# Designing a minibinder for a strand edge and its neighbouring helix

A site built from a β-strand edge and an adjacent helix poses a mixed chemical problem. Backbone groups need hydrogen-bond partners in register, hydrophobic side chains need cover, and charged side chains need either water or a complementary partner. Our target, a DUF1292 domain-containing protein from Eubacteriales, presents such a site, and we approach it with an 87-residue minibinder. All structures and binding outcomes here are predictions from a structure model, and none comes from an experiment.

Target sequence: MLLREFVIDSHVIRLSEIDNNFVAEVANNDGEKLLYREFSDYEPIKDSFNQIIEEYEAEKIGIDRVLEILENTKS

Starting binder: MRGRAVLGGNPDRREEEIDGYEVVIQAHREPDDDDEVLAIAEIRDRRDPRRAFFVGVFARSIEEGFELARAKARKRIAREEAKRARQ

Modelled complex:
């Protein structure tokens, strides 16, 4: 079940809930998956997605920063 | 092509036009707290559809989410129009 999806810098950033896990994905414009991570707890990945929203609004974010935030999320 | 945003889980959705921008606001309850609402406004410049942005807010109710997201969208549009005036 999709929770949130953003398009930033022509990349799709998606958060889903699947079988009590939370799945974060990033794909480029060609559909190539650049990141796939699963989390058992919602709070860490929710916080990272909220940080992405905040940094996007401040015009401080490109896809490399999105990947850094998501890769460093505590699982 | 620039900022796009979609909420899942059958969100409430409202559309309006503000100063030549199409504004679509979606709001839904967080899965971990029924009293926590995420609302996101997607803002698209009708004069140049490649100019699209989103803003997000957290609220304690769906209606508050729409009100706050609209207010934030108005602020972002004003900021973008000020940038255009300086060009």

In the starting model, binder Arg4, Val6 and Gly8 form backbone hydrogen bonds with target Val7, Glu5 and Leu3. A binder loop lies against target Tyr42 and Lys46, while the binder's fifth strand and its helix approach the target between Asn50 and Glu59. Each round makes a mutation in the best design so far and compares the two.

## Round 1: Ala5Ile

Ala5Ile is expected to reduce affinity sharply. Ala5, in the binder's first strand, rests against target Phe6, but with isoleucine the complex has no reliably predicted arrangement. A larger, β-branched side chain may not fit so close to the paired backbones. Alanine stays.

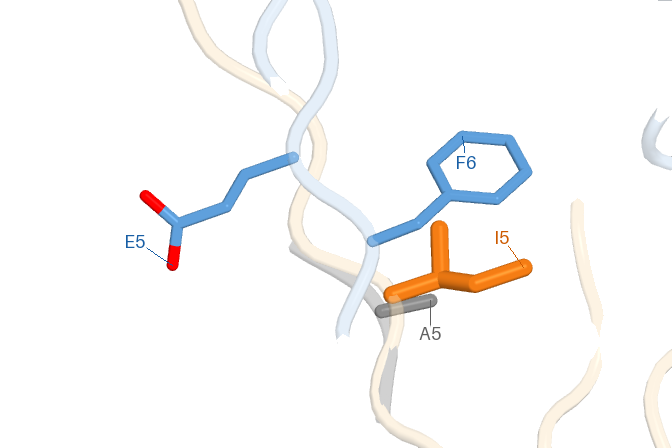
Ala5Ile near target Glu5 and Phe6, with the old side chain in gray, the new one in orange and target residues in blue. These views use one predicted model apiece and draw its polar contacts as dashes; the description keeps to bonds found in a majority of the models.

## Round 2: Glu30Asp

Glu30Asp scores far below the starting design. From its binder loop, Glu30 forms a salt bridge with target Arg4 and a hydrogen bond to target Tyr42, whereas the aspartate variant cannot be placed with confidence. Aspartate keeps the charge but is one methylene shorter, suggesting that this design depends on glutamate's reach. The mutation is set aside.

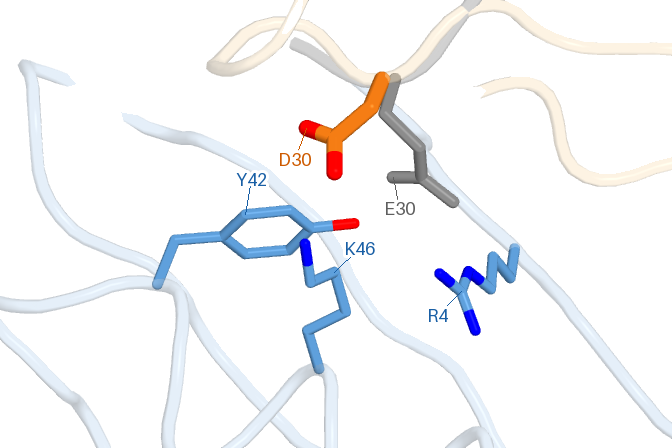
Glu30Asp laid onto the earlier design's pose, with target Arg4, Tyr42 and Lys46.

## Round 3: Arg79Lys

With Arg79Lys, predicted binding is essentially unchanged. Arg79, on the binder helix, pairs with target Glu59 and donates a hydrogen bond to the backbone of target Glu57. Lysine keeps only the salt bridge, so positive charge may be what matters most here. With nothing gained, arginine remains.

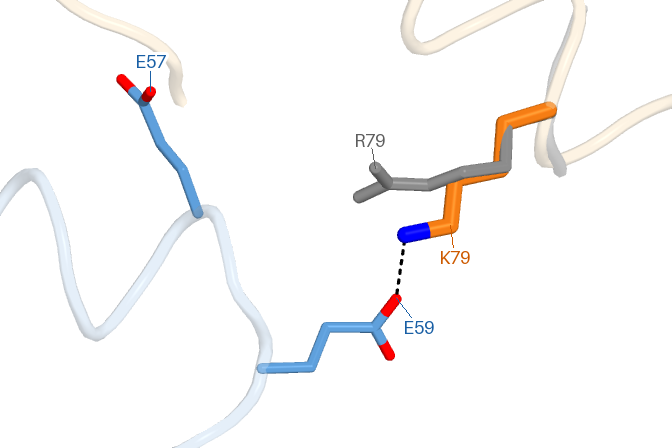
Arg79Lys beside target Glu57 and Glu59.

## Round 4: Phe54Val

The Phe54Val variant is expected to be a much weaker binder. Phe54 extends from the binder's fifth strand into a hydrophobic patch made of target Phe6, Ile8 and Tyr56. With valine, no dependable binding mode emerges, probably because the small side chain cannot span the patch as the ring does. Phenylalanine is retained.

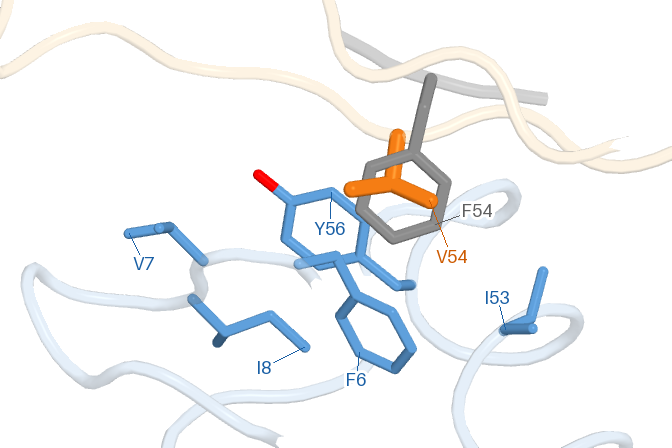
Phe54Val among target Phe6, Val7, Ile8, Ile53 and Tyr56.

## Round 5: Phe54Arg

Phe54Arg underperforms heavily in silico. The ring's hydrophobic contacts give way to an uncertain docking geometry. Arginine has ample length, but burying its charge among nonpolar groups is likely to be costly. Together with valine, it suggests that binder position 54 needs both bulk and hydrophobicity, and Phe54 stays.

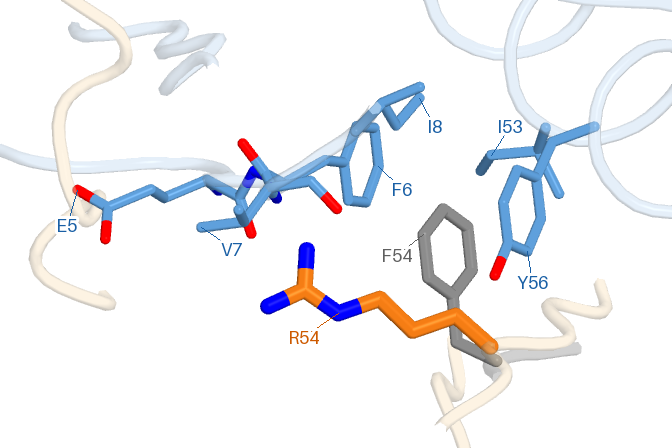
Phe54Arg superimposed on the earlier pose, with target Glu5, Phe6, Val7, Ile8, Ile53 and Tyr56.

## Round 6: Val55Ile

For Val55Ile, predicted binding is far weaker. Val55, also in the binder's fifth strand, lies against target Glu57, and the isoleucine variant finds no convincing position on the target. The fit may leave little room for a change of shape, although the contacts do not explain so large a loss. We keep valine.

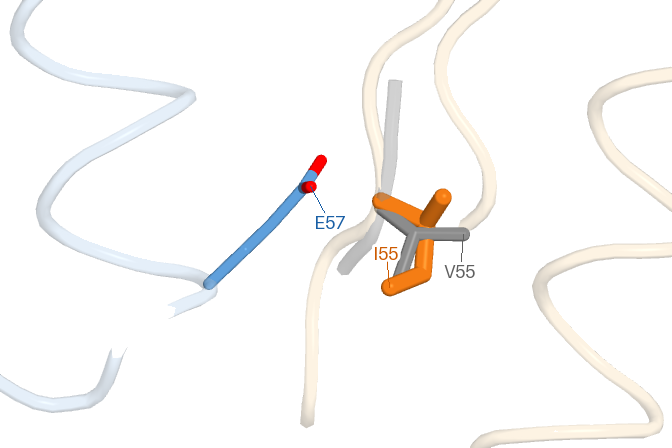
Val55Ile overlaid on the earlier pose, next to target Glu57.

## Round 7: Arg76Asn

Arg76Asn is expected to reduce affinity greatly. Arg76, on the binder helix, only grazes target Glu57 and Glu59, yet with asparagine the predicted complex becomes unreliable. Electrostatic attraction acts beyond direct contact, so removing a positive charge near these carboxylates could account for the result. Arg76 is retained.

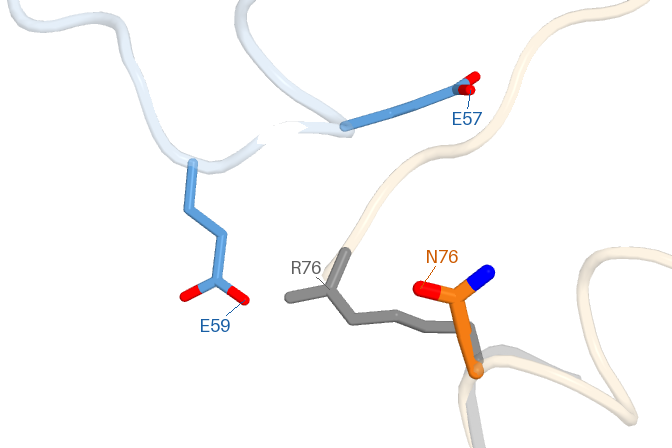
Arg76Asn placed on the earlier pose, with target Glu57 and Glu59.

## Round 8: Val55Pro

Val55Pro scores below the best design so far. The binder adopts a different pose, in which proline makes only glancing contact with target Glu57, the residue that valine rests on. Proline lacks an amide hydrogen and restricts the backbone, so it may distort the strand. Like isoleucine, it points to a position sensitive to local shape, and it is not kept.

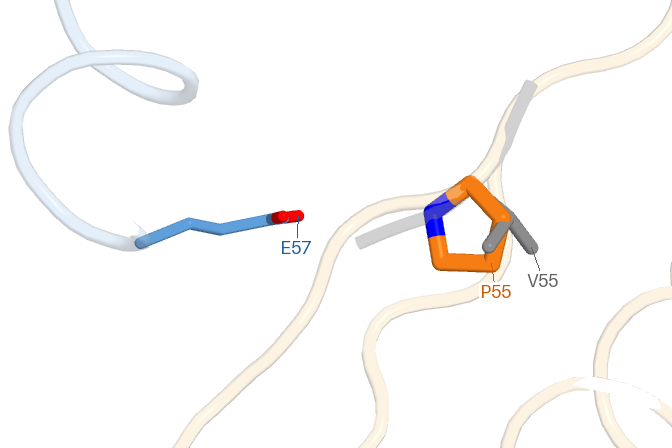
Val55Pro near target Glu57, with the old binder laid onto the new pose.

## Round 9: Ser61Asp

Ser61Asp scores about level with the starting design. Neither serine nor aspartate makes lasting contact with the target from this binder loop, which probably explains why the added charge is tolerated. Serine stays.

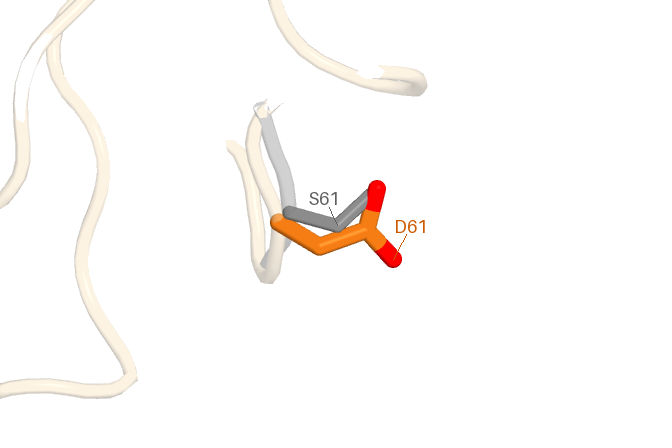
Ser61Asp, with no target residue close enough to be drawn.

## Round 10: Leu7Ile

Leu7Ile is expected to give a far weaker binder. Leu7, in the binder's first strand, brushes target Leu3 and Arg4, and isoleucine brushes only Leu3. So small a difference does not explain the outcome, though branching nearer the backbone might disturb the adjacent strand pairing. Leucine remains.

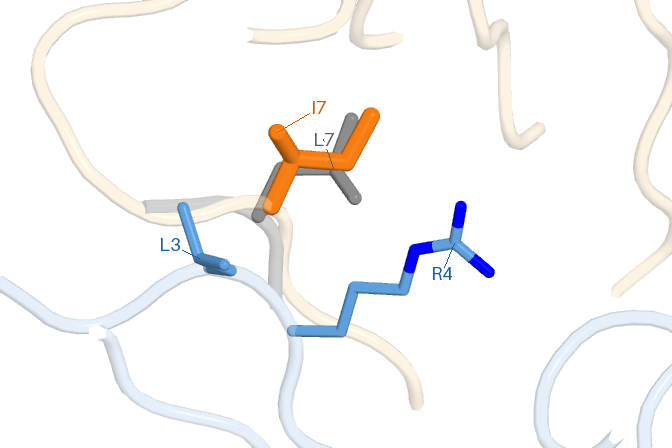
Leu7Ile alongside target Leu3 and Arg4.

## Round 11: Glu36Arg

Glu36Arg underperforms by a wide margin in silico. Binder loop residue Glu36 forms a salt bridge with target Lys46, and after the charge reversal the binder's placement is in doubt. The likely cause is that an attraction has become a repulsion. Glutamate is kept.

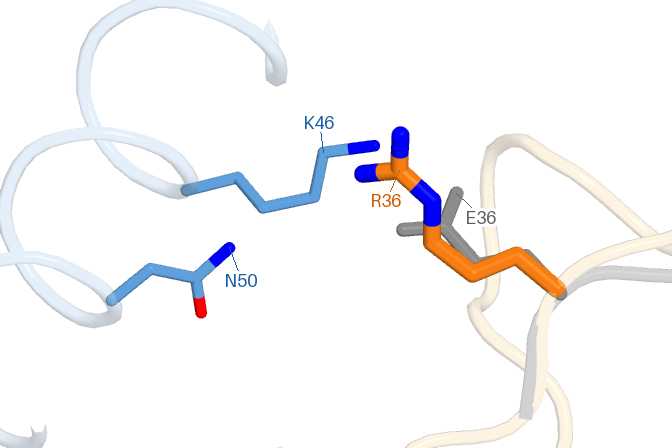
Glu36Arg laid onto the earlier pose, with target Lys46 and Asn50.

## Round 12: Ile40Lys

With Ile40Lys, predicted binding is much weaker. Ile40, in the binder's fourth strand, helps cover target Phe6, while the lysine variant yields no trustworthy complex. An ammonium group would presumably have to shed water to sit against this ring, with little in return. Isoleucine stays.

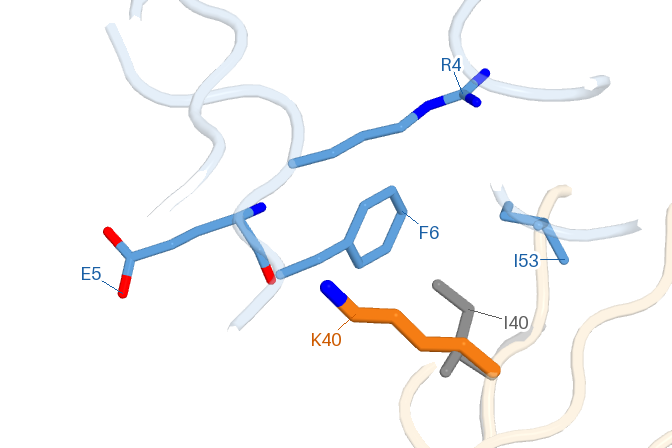
Ile40Lys superimposed on the earlier pose, with target Arg4, Glu5, Phe6 and Ile53.

## Round 13: Glu30Arg

Glu30Arg scores far below the best design so far, which is still the starting sequence. Where binder Glu30 engages target Arg4 and Tyr42, arginine leaves the binding mode unresolved. A positive side chain near target Arg4 and Lys46 is probably repelled, echoing the charge reversal at binder position 36. The mutation is discarded.

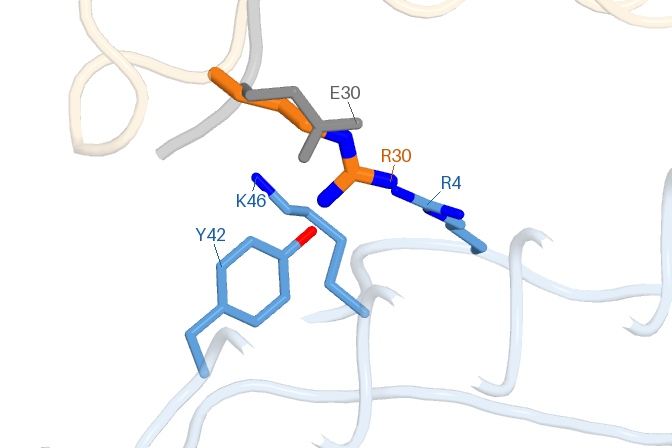
Glu30Arg overlaid on the earlier pose, with target Arg4, Tyr42 and Lys46.

## Round 14: Gly56Met

Gly56Met is expected to enhance affinity. Gly56, in the binder's fifth strand, offers only a backbone hydrogen bond to target Glu57. Methionine preserves that bond and lays its side chain against target Asn50 and Ile53. Nearby, binder Phe54 gains contact with target Ile53 and a backbone hydrogen bond to target Tyr56, while binder Glu30 gains a salt bridge with target Lys46.

A reasonable inference is that the flexible, nonpolar side chain fills space that glycine leaves empty, helping the strand settle against the target helix. Met56 is carried forward.

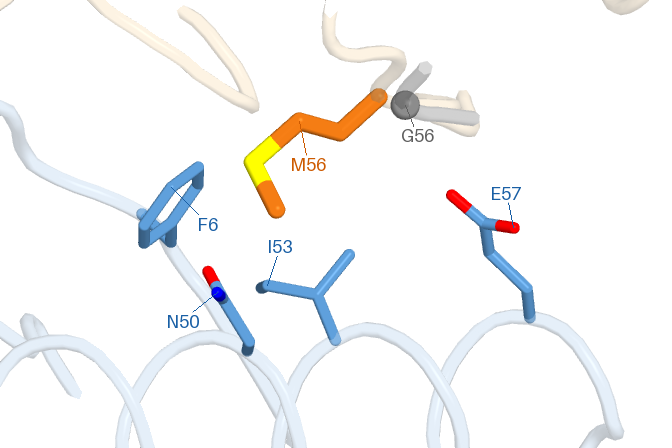
Gly56Met with target Phe6, Asn50, Ile53 and Glu57.

## Round 15: Leu38Trp

Leu38Trp scores far below the Met56 design. Leu38, in the binder's fourth strand, leans on target Arg4. Tryptophan keeps that contact, reaches target Phe6 and hydrogen-bonds to target Asn50. Elsewhere, binder His28 gains a hydrogen bond to target Arg4. However, binder Met56 loses touch with target Asn50, and the salt bridge from binder Glu30 to target Lys46 gives way to simple packing.

The bulky indole may be crowding its neighbours. New contacts do not guarantee stronger predicted binding, and leucine is retained.

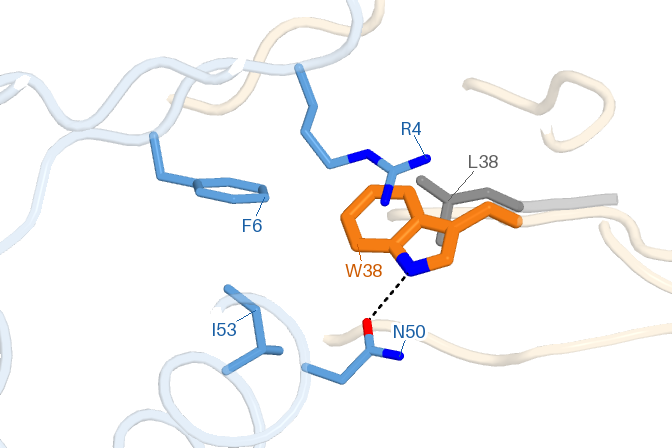
Leu38Trp with target Arg4, Phe6, Asn50 and Ile53.

## Round 16: Phe58Trp

Phe58Trp outperforms the Met56 design in silico. In that design, Phe58 of the binder's fifth strand lies across target Lys46 and Asn50. Tryptophan keeps this packing and adds a hydrogen bond to Asn50. The gain comes even though binder Glu30 loses its salt bridge with target Lys46, and binder Pro31 loses contact with target Leu3 and Tyr42.

Indole combines a broad face with a hydrogen-bond donor, which plausibly suits this polar stretch of helix. Trp58 joins Met56 in the best design so far.

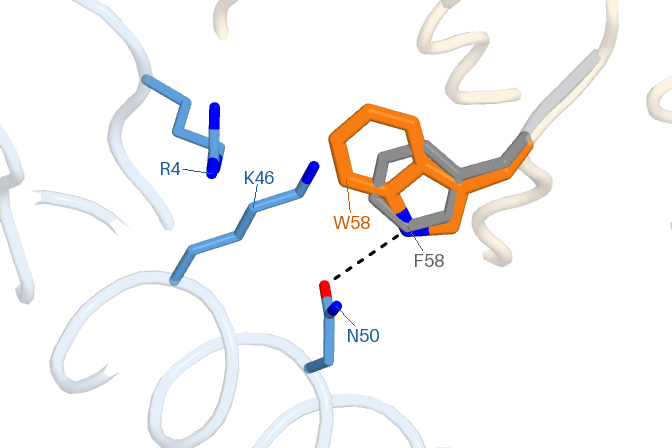
Phe58Trp with target Arg4, Lys46 and Asn50.

## Round 17: Glu30Asp

With Glu30Asp added to Gly56Met/Phe58Trp, predicted binding is stronger. Like glutamate, aspartate in this binder loop touches target Tyr42 and hydrogen-bonds to it, but its salt bridge is with target Lys46 instead of Arg4. Binder Asp32 also gains contact with target Phe22 and Tyr42, and binder Asp33 pairs with Lys46. Asp30 is kept.

The same mutation scores very poorly in round 2, so its effect depends on the surrounding sequence. Perhaps Met56 and Trp58 anchor the binder well enough for the loop to let go of target Arg4 and gather around Lys46. These rounds do not show whether one or both are required.

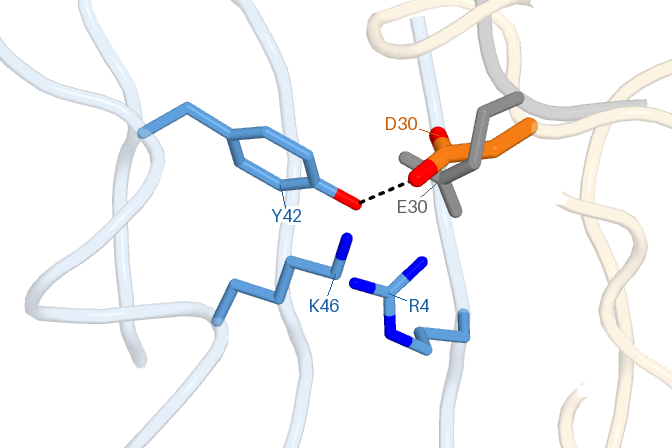
Glu30Asp with target Arg4, Tyr42 and Lys46.

## The final design

The best design overall is Glu30Asp/Gly56Met/Phe58Trp. It scores far above the starting binder, and its interface is predicted with confidence.

Final binder: MRGRAVLGGNPDRREEEIDGYEVVIQAHRDPDDDDEVLAIAEIRDRRDPRRAFFVMVWARSIEEGFELARAKARKRIAREEAKRARQ

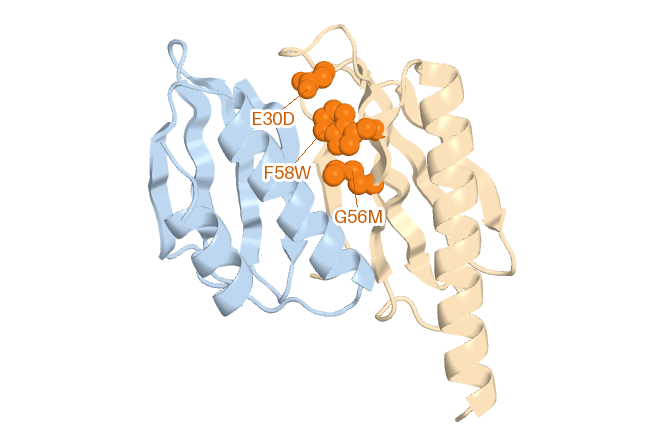
The whole final complex, with the target in pale blue, the binder in pale orange and the side chains changed by Glu30Asp/Gly56Met/Phe58Trp as orange spheres.

## What this target wants from a binder

The predictions favor backbone pairing with the target's edge strand, supported by close hydrophobic packing around target Phe6. On the binder, that means a small residue at position 5, aliphatic side chains at 38 and 40, and an aromatic ring at 54. Along the target helix, they favor flexible, nonpolar methionine at binder position 56 and a ring that can hydrogen-bond to target Asn50 at binder position 58.

Around this core, the models favor complementary charge. Acidic binder residues at 30, 33 and 36 face target Lys46, with aspartate preferred at 30 only in the design carrying Met56 and Trp58. Basic binder residues at 72, 76, 79 and 83 face target Glu57 and Glu59, and lysine serves about as well as arginine at 79.

The predictions argue against positive charge at binder positions 30, 36, 40 and 54, a small side chain at 54, and added bulk at 5 or 38. They also counsel care with binder Leu7, Val55 and Arg76, whose modest contacts give little warning of how much predicted affinity a substitution can cost.